# Designing a minibinder against a RelE/ParE family toxin

The target is a type II toxin-antitoxin system RelE/ParE family toxin from Nisaea.

Target sequence: MKWRLEIDARAAKELRTFPADIKARILRIGELLTEFGPENVGQPHVRHLKDKLWEIRASGRDGIGRALYFITEGRRIVILSVFIKKTRKAPDRETAKAIKRMLDHG

Starting design: SVVEAVGEGASPANLIQAIMDILDMGPDVKPEEKVKAARNLVKRVAEKAKGFSPDLKRRMIRMLEKMLKEPGLSEADREFLRAAINELRKSLAQ

Predicted structure:
Amino acid sequence: MKWRLEIDARAAKELRTFPADIKARILRIGELLTEFGPENVGQPHVRHLKDKLWEIRASGRDGIGRALYFITEGRRIVILSVFIKKTRKAPDRETAKAIKRMLDHG
Amino acid sequence: SVVEAVGEGASPANLIQAIMDILDMGPDVKPEEKVKAARNLVKRVAEKAKGFSPDLKRRMIRMLEKMLKEPGLSEADREFLRAAINELRKSLAQ
């Protein structure tokens, strides 16, 4: 049974404004997750944050793109929020946003 | 270096991730260092491919072929990707 990558509609809106290199890199890492399974993709491209929440890290020319995702029933990988920051640490606001969206997906 | 990032139990996903890291080497890295890292990783792919199932090798090739179609790749990047693909194809033929 194949893994599926989904993106929250609000996260898709956020992603549209990303630099092309960062966007392409986020989507490519998403393809690694679906092609090989999330258990087979590791650092530096993904890391566990807390509870069910994971993070894709995608370096680009002008910053580091982050995509917060979770793994849920039916072999679904759902991107919940995306943002760009110049620091390593995910802002509490972005994490809280992803958690709220995660509840919408069950 | 990028070769060091490929761990002991280098899985298909880890090798693809390492290839992505080489493609992402920025202007701070000397061109000859990037070429050297690329050559070493192609050797690593050839070594590890011997232990992968045909299905895993086909999945890796599919992924690398998608990467080869991306815009903005230099000719050196394209040659690197083709070399990795060729090693996987050779391994399938054995």
């Amino acid at each position: 049974m194949k893994w599926r990558l989904e993106i929250d509609a609000r996260a898709a809106k956020e992603l549209r404004t990303f630099p092309a290199d960062i966007k392409a890199r986020i989507l490519r890492i998403g393809e690694l997750l679906t092609e090989f399974g999330p258990e087979n993709v590791g650092q530096p491209h993904v890391r566990h944050l807390k509870d069910k929440l994971w993070e894709i890290r995608a370096s680009g020319r002008d910053g580091i793109g982050r995509a917060l995702y979770f793994i849920t029933e039916g072999r679904r990988i759902v991107i919940l929020s995306v943002f760009i920051k110049k620091t390593r640490k995910a802002p509490d606001r972005e994490t809280a946003k992803a958690i709220k969206r995660m509840l919408d997906h069950g | 270096s990028v070769v060091e990032a490929v761990g002991e139990g280098a899985s298909p996903a880890n090798l693809i991730q390492a290839i992505m890291d080489i493609l992402d080497m920025g202007p701070d890295v000397k061109p000859e260092e990037k070429v050297k890292a690329a050559r070493n990783l192609v050797k690593r792919v050839a070594e590890k491919a011997k232990g992968f199932s045909p299905d895993l090798k086909r999945r890796m090739i599919r992924m690398l072929e998608k990467m080869l179609k991306e815009p903005g790749l230099s000719e050196a990047d394209r040659e690197f990707l083709r070399a990795a693909i060729n090693e996987l194809r050779k391994s399938l033929a054995q």

All structures and effects described here come from computation, and none is measured by experiment.

## Binder helix 2 and its neighbouring helices

The first design changes binder Gln17 to Arg, and computed binding goes down relative to the starting design. Gln17, in helix 2, rests against target Val41 and His45 and forms a hydrogen bond to the backbone of Gly42. With Arg, the binder has no reliably predicted placement. A longer, charged side chain probably fits this target loop less well than the neutral amide.

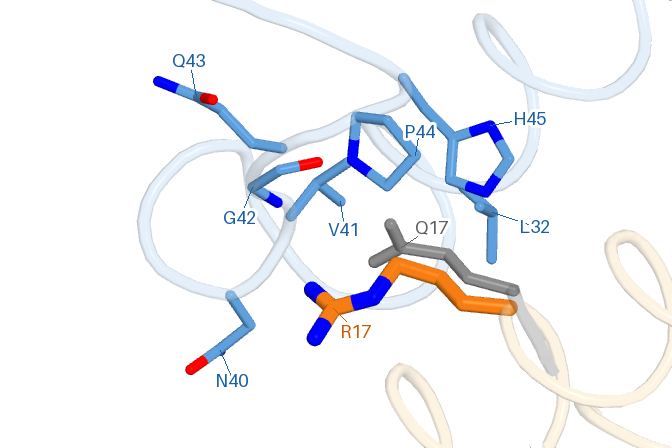
Gln17 to Arg, with the old side chain in gray, the new one in orange, and target residues Leu32 and Asn40 through His45 in blue. Dashes in these pictures mark polar contacts in a single prediction; some don't hold up in repeat predictions, and the text doesn't count them.

Replacing Met60 with Phe in binder helix 4 lowers computed binding. Neither side chain keeps a steady contact with the target, yet binder Gln17 loses its hydrogen bond to target Gly42, and binder Met20 comes away from target Leu32. The rigid ring may disturb the packing between the binder's helices.

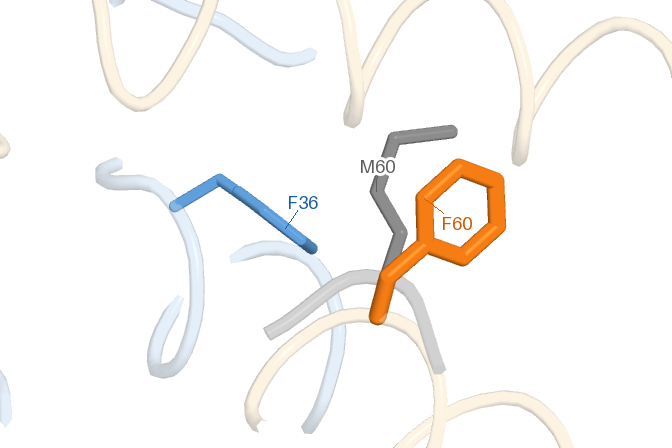
Met60 to Phe, shown with target Phe36.

With binder Ile16 changed to Trp, computed binding goes down. Ile16 lies in helix 2 against the hydrophobic target residues Leu32 and Phe36, whereas the Trp design yields only an uncertain complex. Trp is also hydrophobic, but its double ring is likely too bulky for the space.

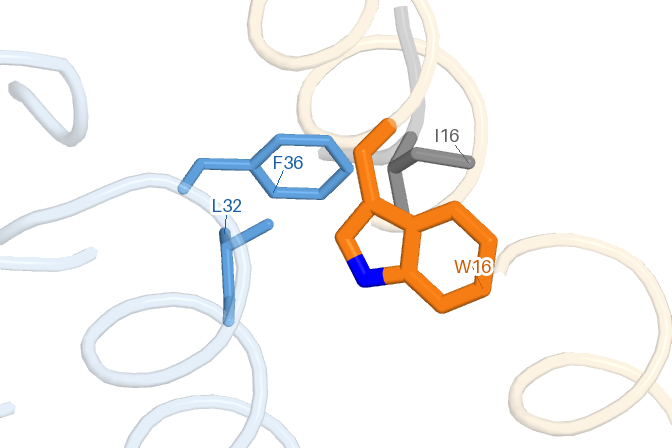
Ile16 to Trp, beside target Leu32 and Phe36.

Binder Ala13 to Asp sends computed binding sharply down. The methyl group of Ala13, a turn earlier in helix 2, sits against target Phe36. With Asp, the position of the binder becomes uncertain. A larger, charged group plausibly crowds the aromatic ring and gives up water without finding a partner.

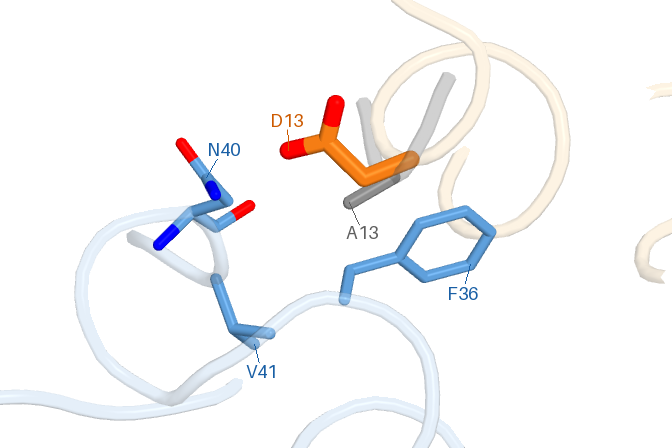
Ala13 to Asp, with target Phe36, Asn40 and Val41.

Computed binding goes down when Gly7 in binder helix 1 becomes Ile. Neither residue makes a lasting contact with the target, so the interface offers no explanation. The branched side chain may strain the binder's own fold.

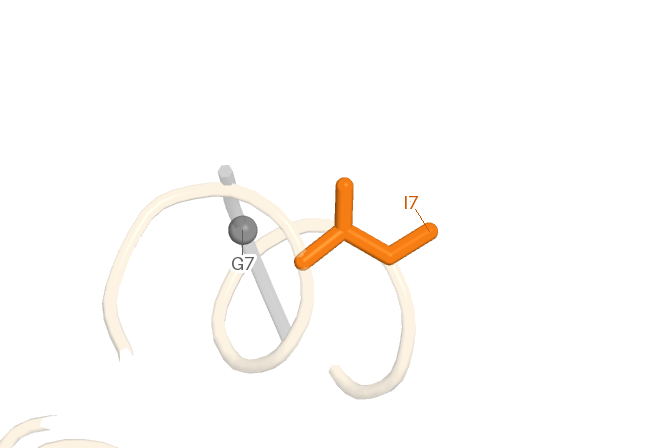
Gly7 to Ile, with no target residue near enough to be drawn.

## Around target Arg28 and the Asn40 to His45 loop

Changing Lys66 to Leu in binder helix 4 sends computed binding sharply up. Lys66 only grazes target Arg28 and Glu31, while Leu66 settles against Glu31. The stem of a glutamate offers nonpolar surface, which Leu may cover better than a flexible Lys. Removing a positive charge near Arg28 could also help. This becomes the best design so far, and Leu66 is carried forward.

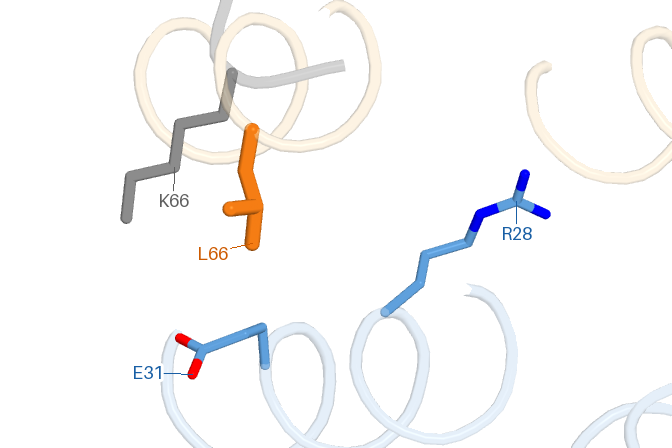
Lys66 to Leu, beside target Arg28 and Glu31.

With Asn14 changed to Ser in binder helix 2, computed binding goes up. Asn14 brushes target Asn40, and Ser14 has no steady target contact. Nearby, binder Gln17 trades a hydrogen bond to the backbone of target Asn40, present in the Leu66 design, for one to His45. The smaller residue may let Gln17 sit more favourably against the loop. Ser14 joins Leu66 in the best design so far.

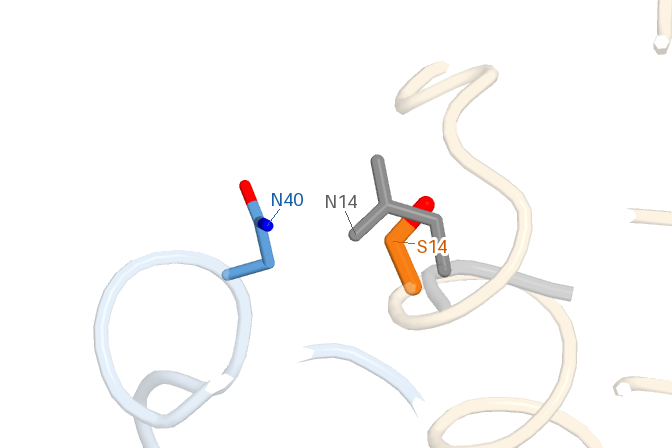
Asn14 to Ser, shown with target Asn40.

Binder Gln17 to Leu takes computed binding far below that of the best design so far. At this stage Gln17 touches target Leu32, Val41 and His45, with hydrogen bonds to His45 and the Gly42 backbone. Leu17 still meets Leu32 and His45 but cannot make those bonds, and the binder shifts.

In the new position, binder Ala13 moves from target Asn40 to Val41, and binder Met63 reaches target Glu35. Binder Met20 leaves target His45, and binder Asp21 exchanges its hydrogen bond with His45 for a salt bridge to target Arg25. The new contacts do not make up the loss, which suggests that the amide of Gln17 helps hold the helix in place.

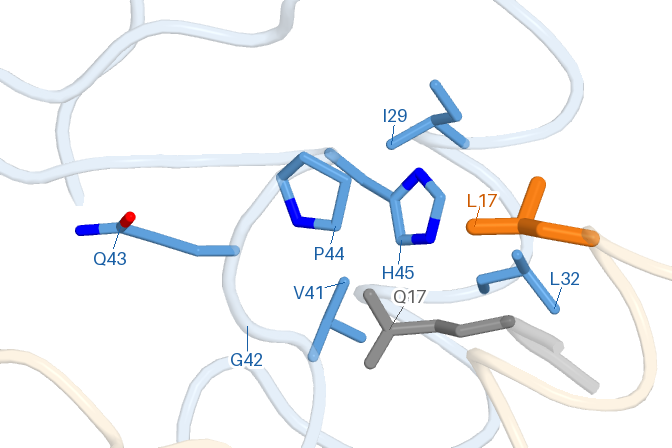
Gln17 to Leu, with target Ile29, Leu32 and Val41 through His45.

When binder Glu70 becomes Leu, computed binding drops steeply. Glu70, in a loop after helix 4, forms a salt bridge with target Arg28. Leu cannot pair with that charge, and no dependable complex is predicted. Although Leu suits position 66, this spot near the same arginine appears to need an acid.

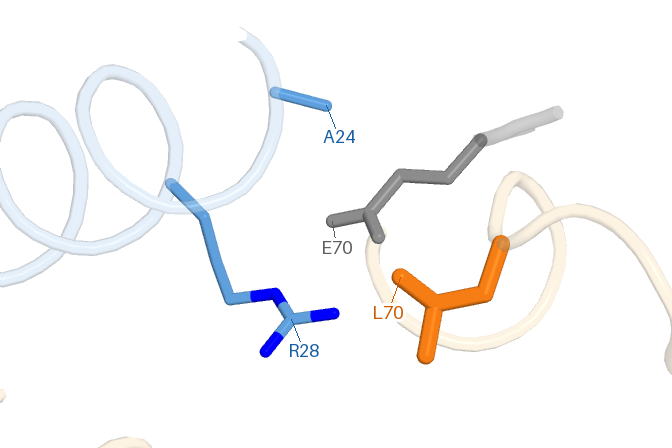
Glu70 to Leu, with the variant laid onto the earlier design's pose beside target Ala24 and Arg28.

## Across the target surface from Phe36 to Arg25

Replacing Leu56 with Val in binder helix 4 leaves computed binding about level. Leu56 leans on target Phe36, and the shorter Val no longer keeps that contact, while binder Met63 gains one with target Glu35. Either the contact at position 56 matters little or the new one offsets it. Leu56 stays.

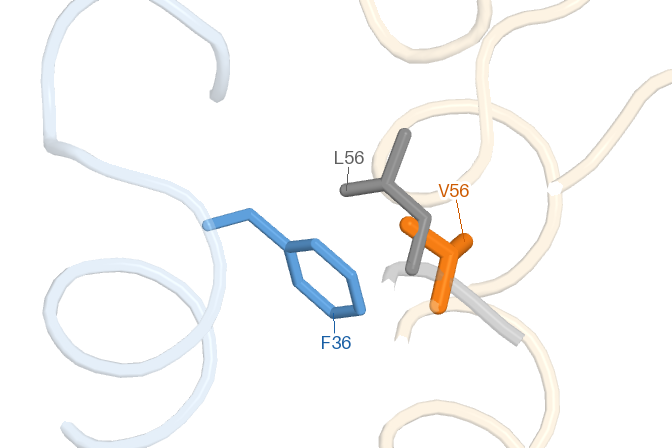
Leu56 to Val, shown with target Phe36.

Computed binding goes down a long way with binder Gln17 changed to Lys. In place of the Gln17 hydrogen bonds to target Gly42 and His45 and the packing around them, there is no trustworthy placement at all. Lys can donate hydrogen bonds, but it is longer and charged. Together with Arg and Leu, it suggests that this site favours a neutral polar group of Gln's reach.

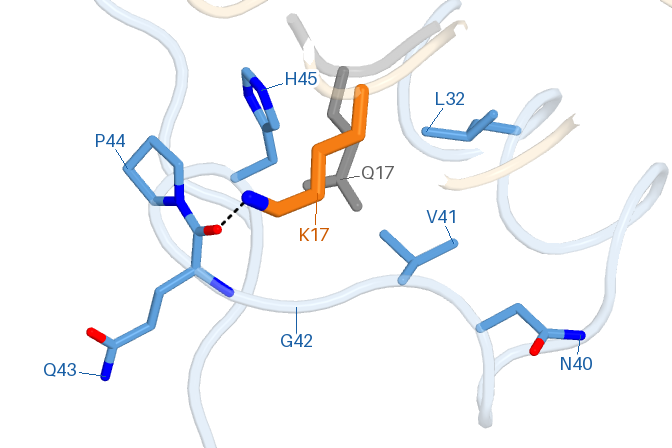
Gln17 to Lys, with target Leu32 and Asn40 through His45.

The next design changes binder Asp24 to Asn, and computed binding falls heavily. Asp24, in helix 2, makes a salt bridge with target Arg25, which Asn24 hardly reaches. The two side chains are nearly the same size and shape, so the missing negative charge is the likely cause.

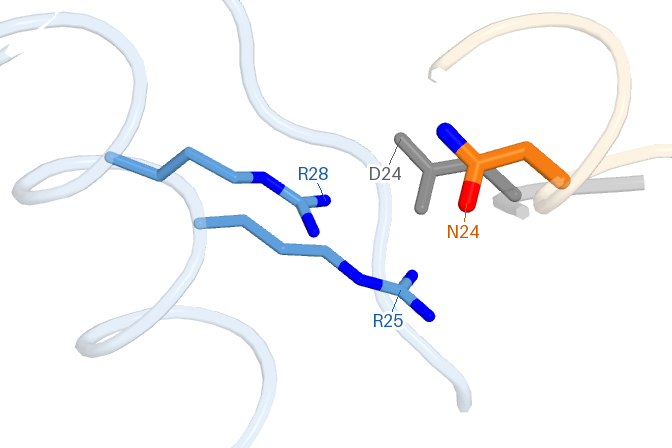
Asp24 to Asn, beside target Arg25 and Arg28.

Binder Ile16 to Glu brings computed binding far down. Ile16 covers target Leu32 and Phe36, and with Glu the prediction no longer settles on a clear complex. A carboxylate is probably costly to bury against these residues. Taken with Trp, the result implies that both size and nonpolar character matter here.

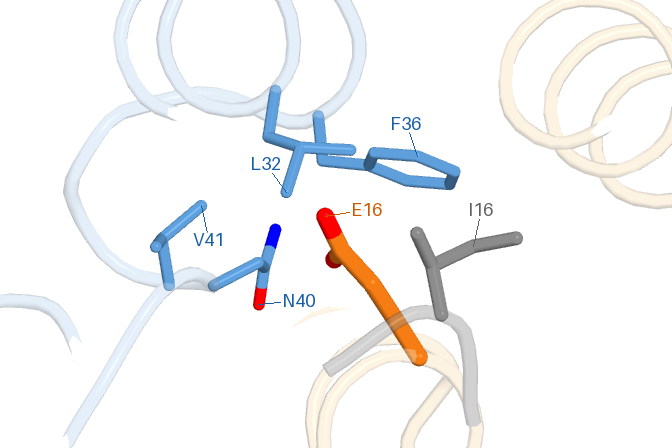
Ile16 to Glu, with target Leu32, Phe36, Asn40 and Val41.

## Along binder helices 2 and 4

With binder Met67 changed to Leu, computed binding goes down substantially. Met67, in helix 4, lies against target Arg28, while the Leu design cannot be placed with any assurance. Both residues are hydrophobic, so shape may be the difference: the long, unbranched Met can bend along an arginine in a way that Leu perhaps cannot.

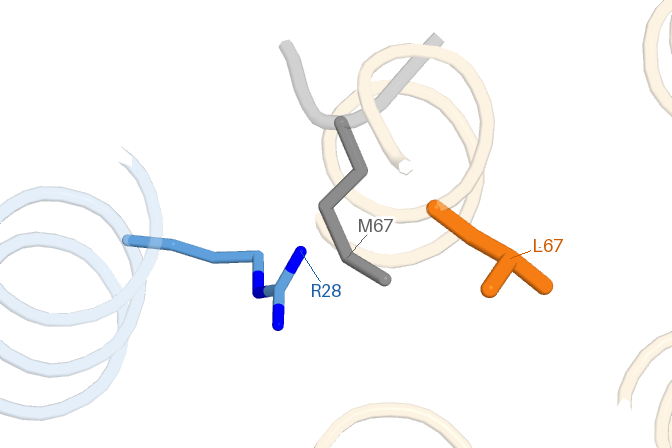
Met67 to Leu, shown with target Arg28.

Changing binder Ala13 to Arg causes a large fall in computed binding. In the best design so far, Ala13 nestles against target Phe36 and Asn40. Arg leaves the arrangement of the two proteins in doubt, as Asp does. Since opposite charges both fare badly, the site probably has room only for something small and uncharged.

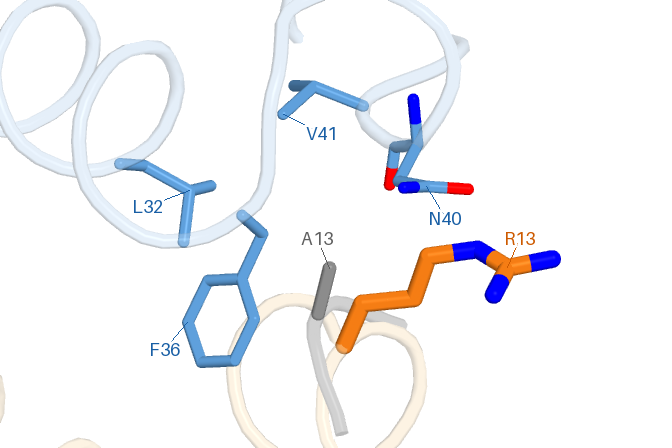
Ala13 to Arg, with target Leu32, Phe36, Asn40 and Val41.

Computed binding drops sharply when binder Asp21 becomes Pro. Asp21 touches target Pro44 and forms a hydrogen bond to His45, and the Pro design has no well-defined position on the target. Pro removes that bonding group and also tends to distort a helix. Either effect could be responsible, and this replacement does not separate them.

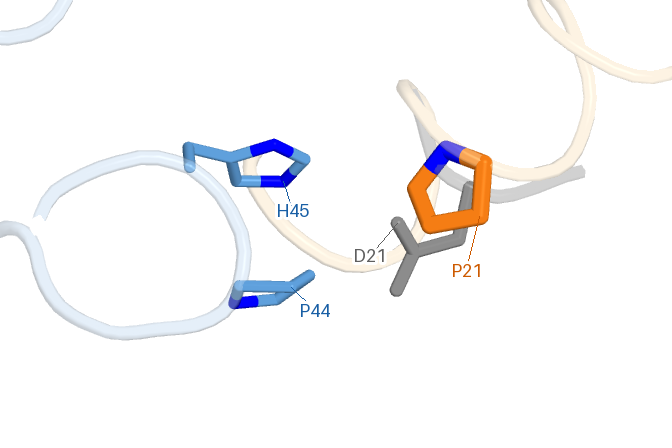
Asp21 to Pro, beside target Pro44 and His45.

Binder Leu23 to Met leaves computed binding essentially unchanged. Leu23, in helix 2, has no persistent target contact. Met23 skims target Arg25, and binder Met20 now also lies against that arginine. These peripheral contacts seem to add little, and Leu23 is retained.

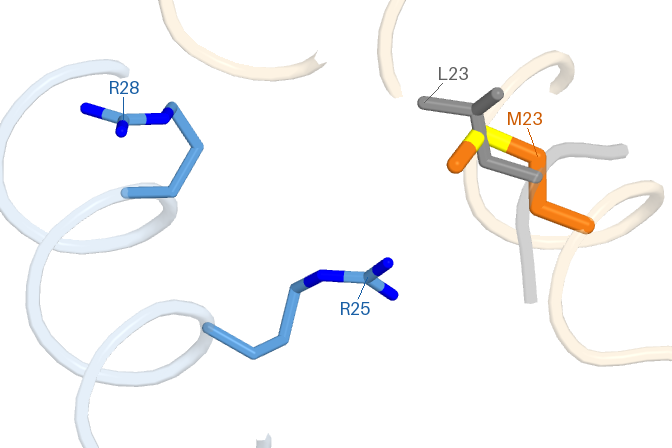
Leu23 to Met, with target Arg25 and Arg28.

When Met63 in binder helix 4 becomes Arg, computed binding goes far down. Met63 fits against target Arg28, Glu31 and Leu32, and the Arg design gives no convincing complex. Arg could in principle pair with Glu31, but it would also bring charge next to Leu32 and Arg28, which likely outweighs any such attraction.

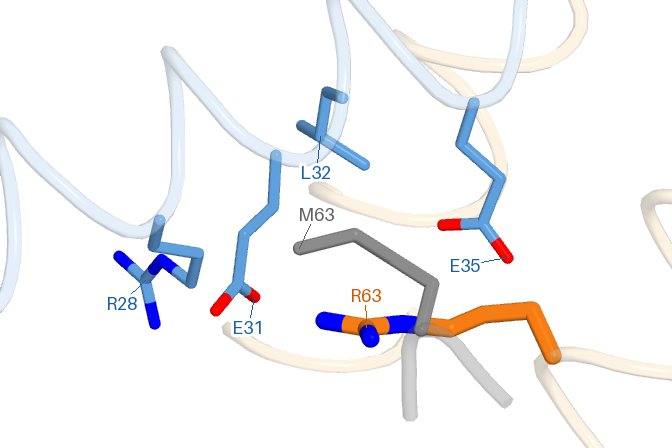
Met63 to Arg, with target Arg28, Glu31, Leu32 and Glu35.

## What the target wants from a binder

The best design overall carries Lys66 to Leu and Asn14 to Ser. Its computed binding is far above that of the starting design, and its interface is predicted with confidence.

Final design: SVVEAVGEGASPASLIQAIMDILDMGPDVKPEEKVKAARNLVKRVAEKAKGFSPDLKRRMIRMLELMLKEPGLSEADREFLRAAINELRKSLAQ

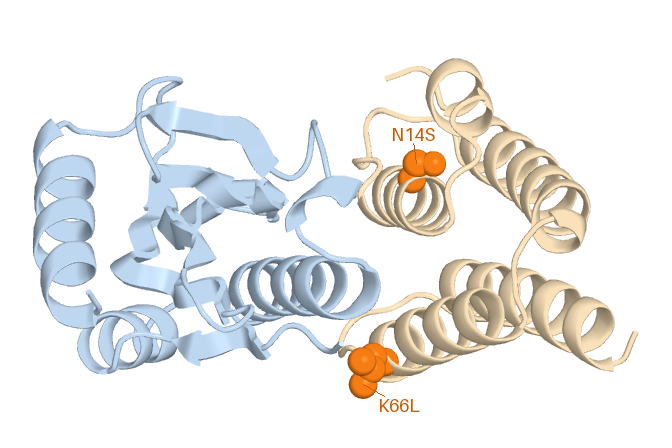
The final complex, with the target in pale blue, the binder in pale orange, and the side chains that differ from the start as orange spheres.

The predictions favour a closely fitted nonpolar centre. On binder helix 2, a small Ala13 and a medium-sized Ile16 cover target Phe36, with Ile16 also reaching Leu32. On helix 4, Met63 and Met67 lie along target Arg28, and Leu at 66 does much better than Lys beside target Glu31. Binder Pro12 on target Phe36 and binder Met20 on target Arg28, Ile29 and His45 extend this surface, though neither is tested by replacement.

Around that centre, the predictions favour specific polar partners. The target loop at Gly42 and His45 is best served by the neutral amide of binder Gln17, with binder Asp21 also bonding to His45 and a small Ser at binder position 14. Target Arg25 and Arg28 call for acids, supplied by binder Asp24 and Glu70. Binder Arg59 and Arg62 meet the backbone and the charge of target Glu35, respectively, and are likewise untested.

The computed results argue against charge at binder positions 13, 16, 17 and 63, a bulky ring at 16, Leu at 17 or 67, Pro at 21, and loss of the acid at 24 or 70. Positions 23 and 56 tolerate the conservative replacements tried. Residues with no steady target contact still need care, since Ile at 7 and Phe at 60 both lower predicted binding.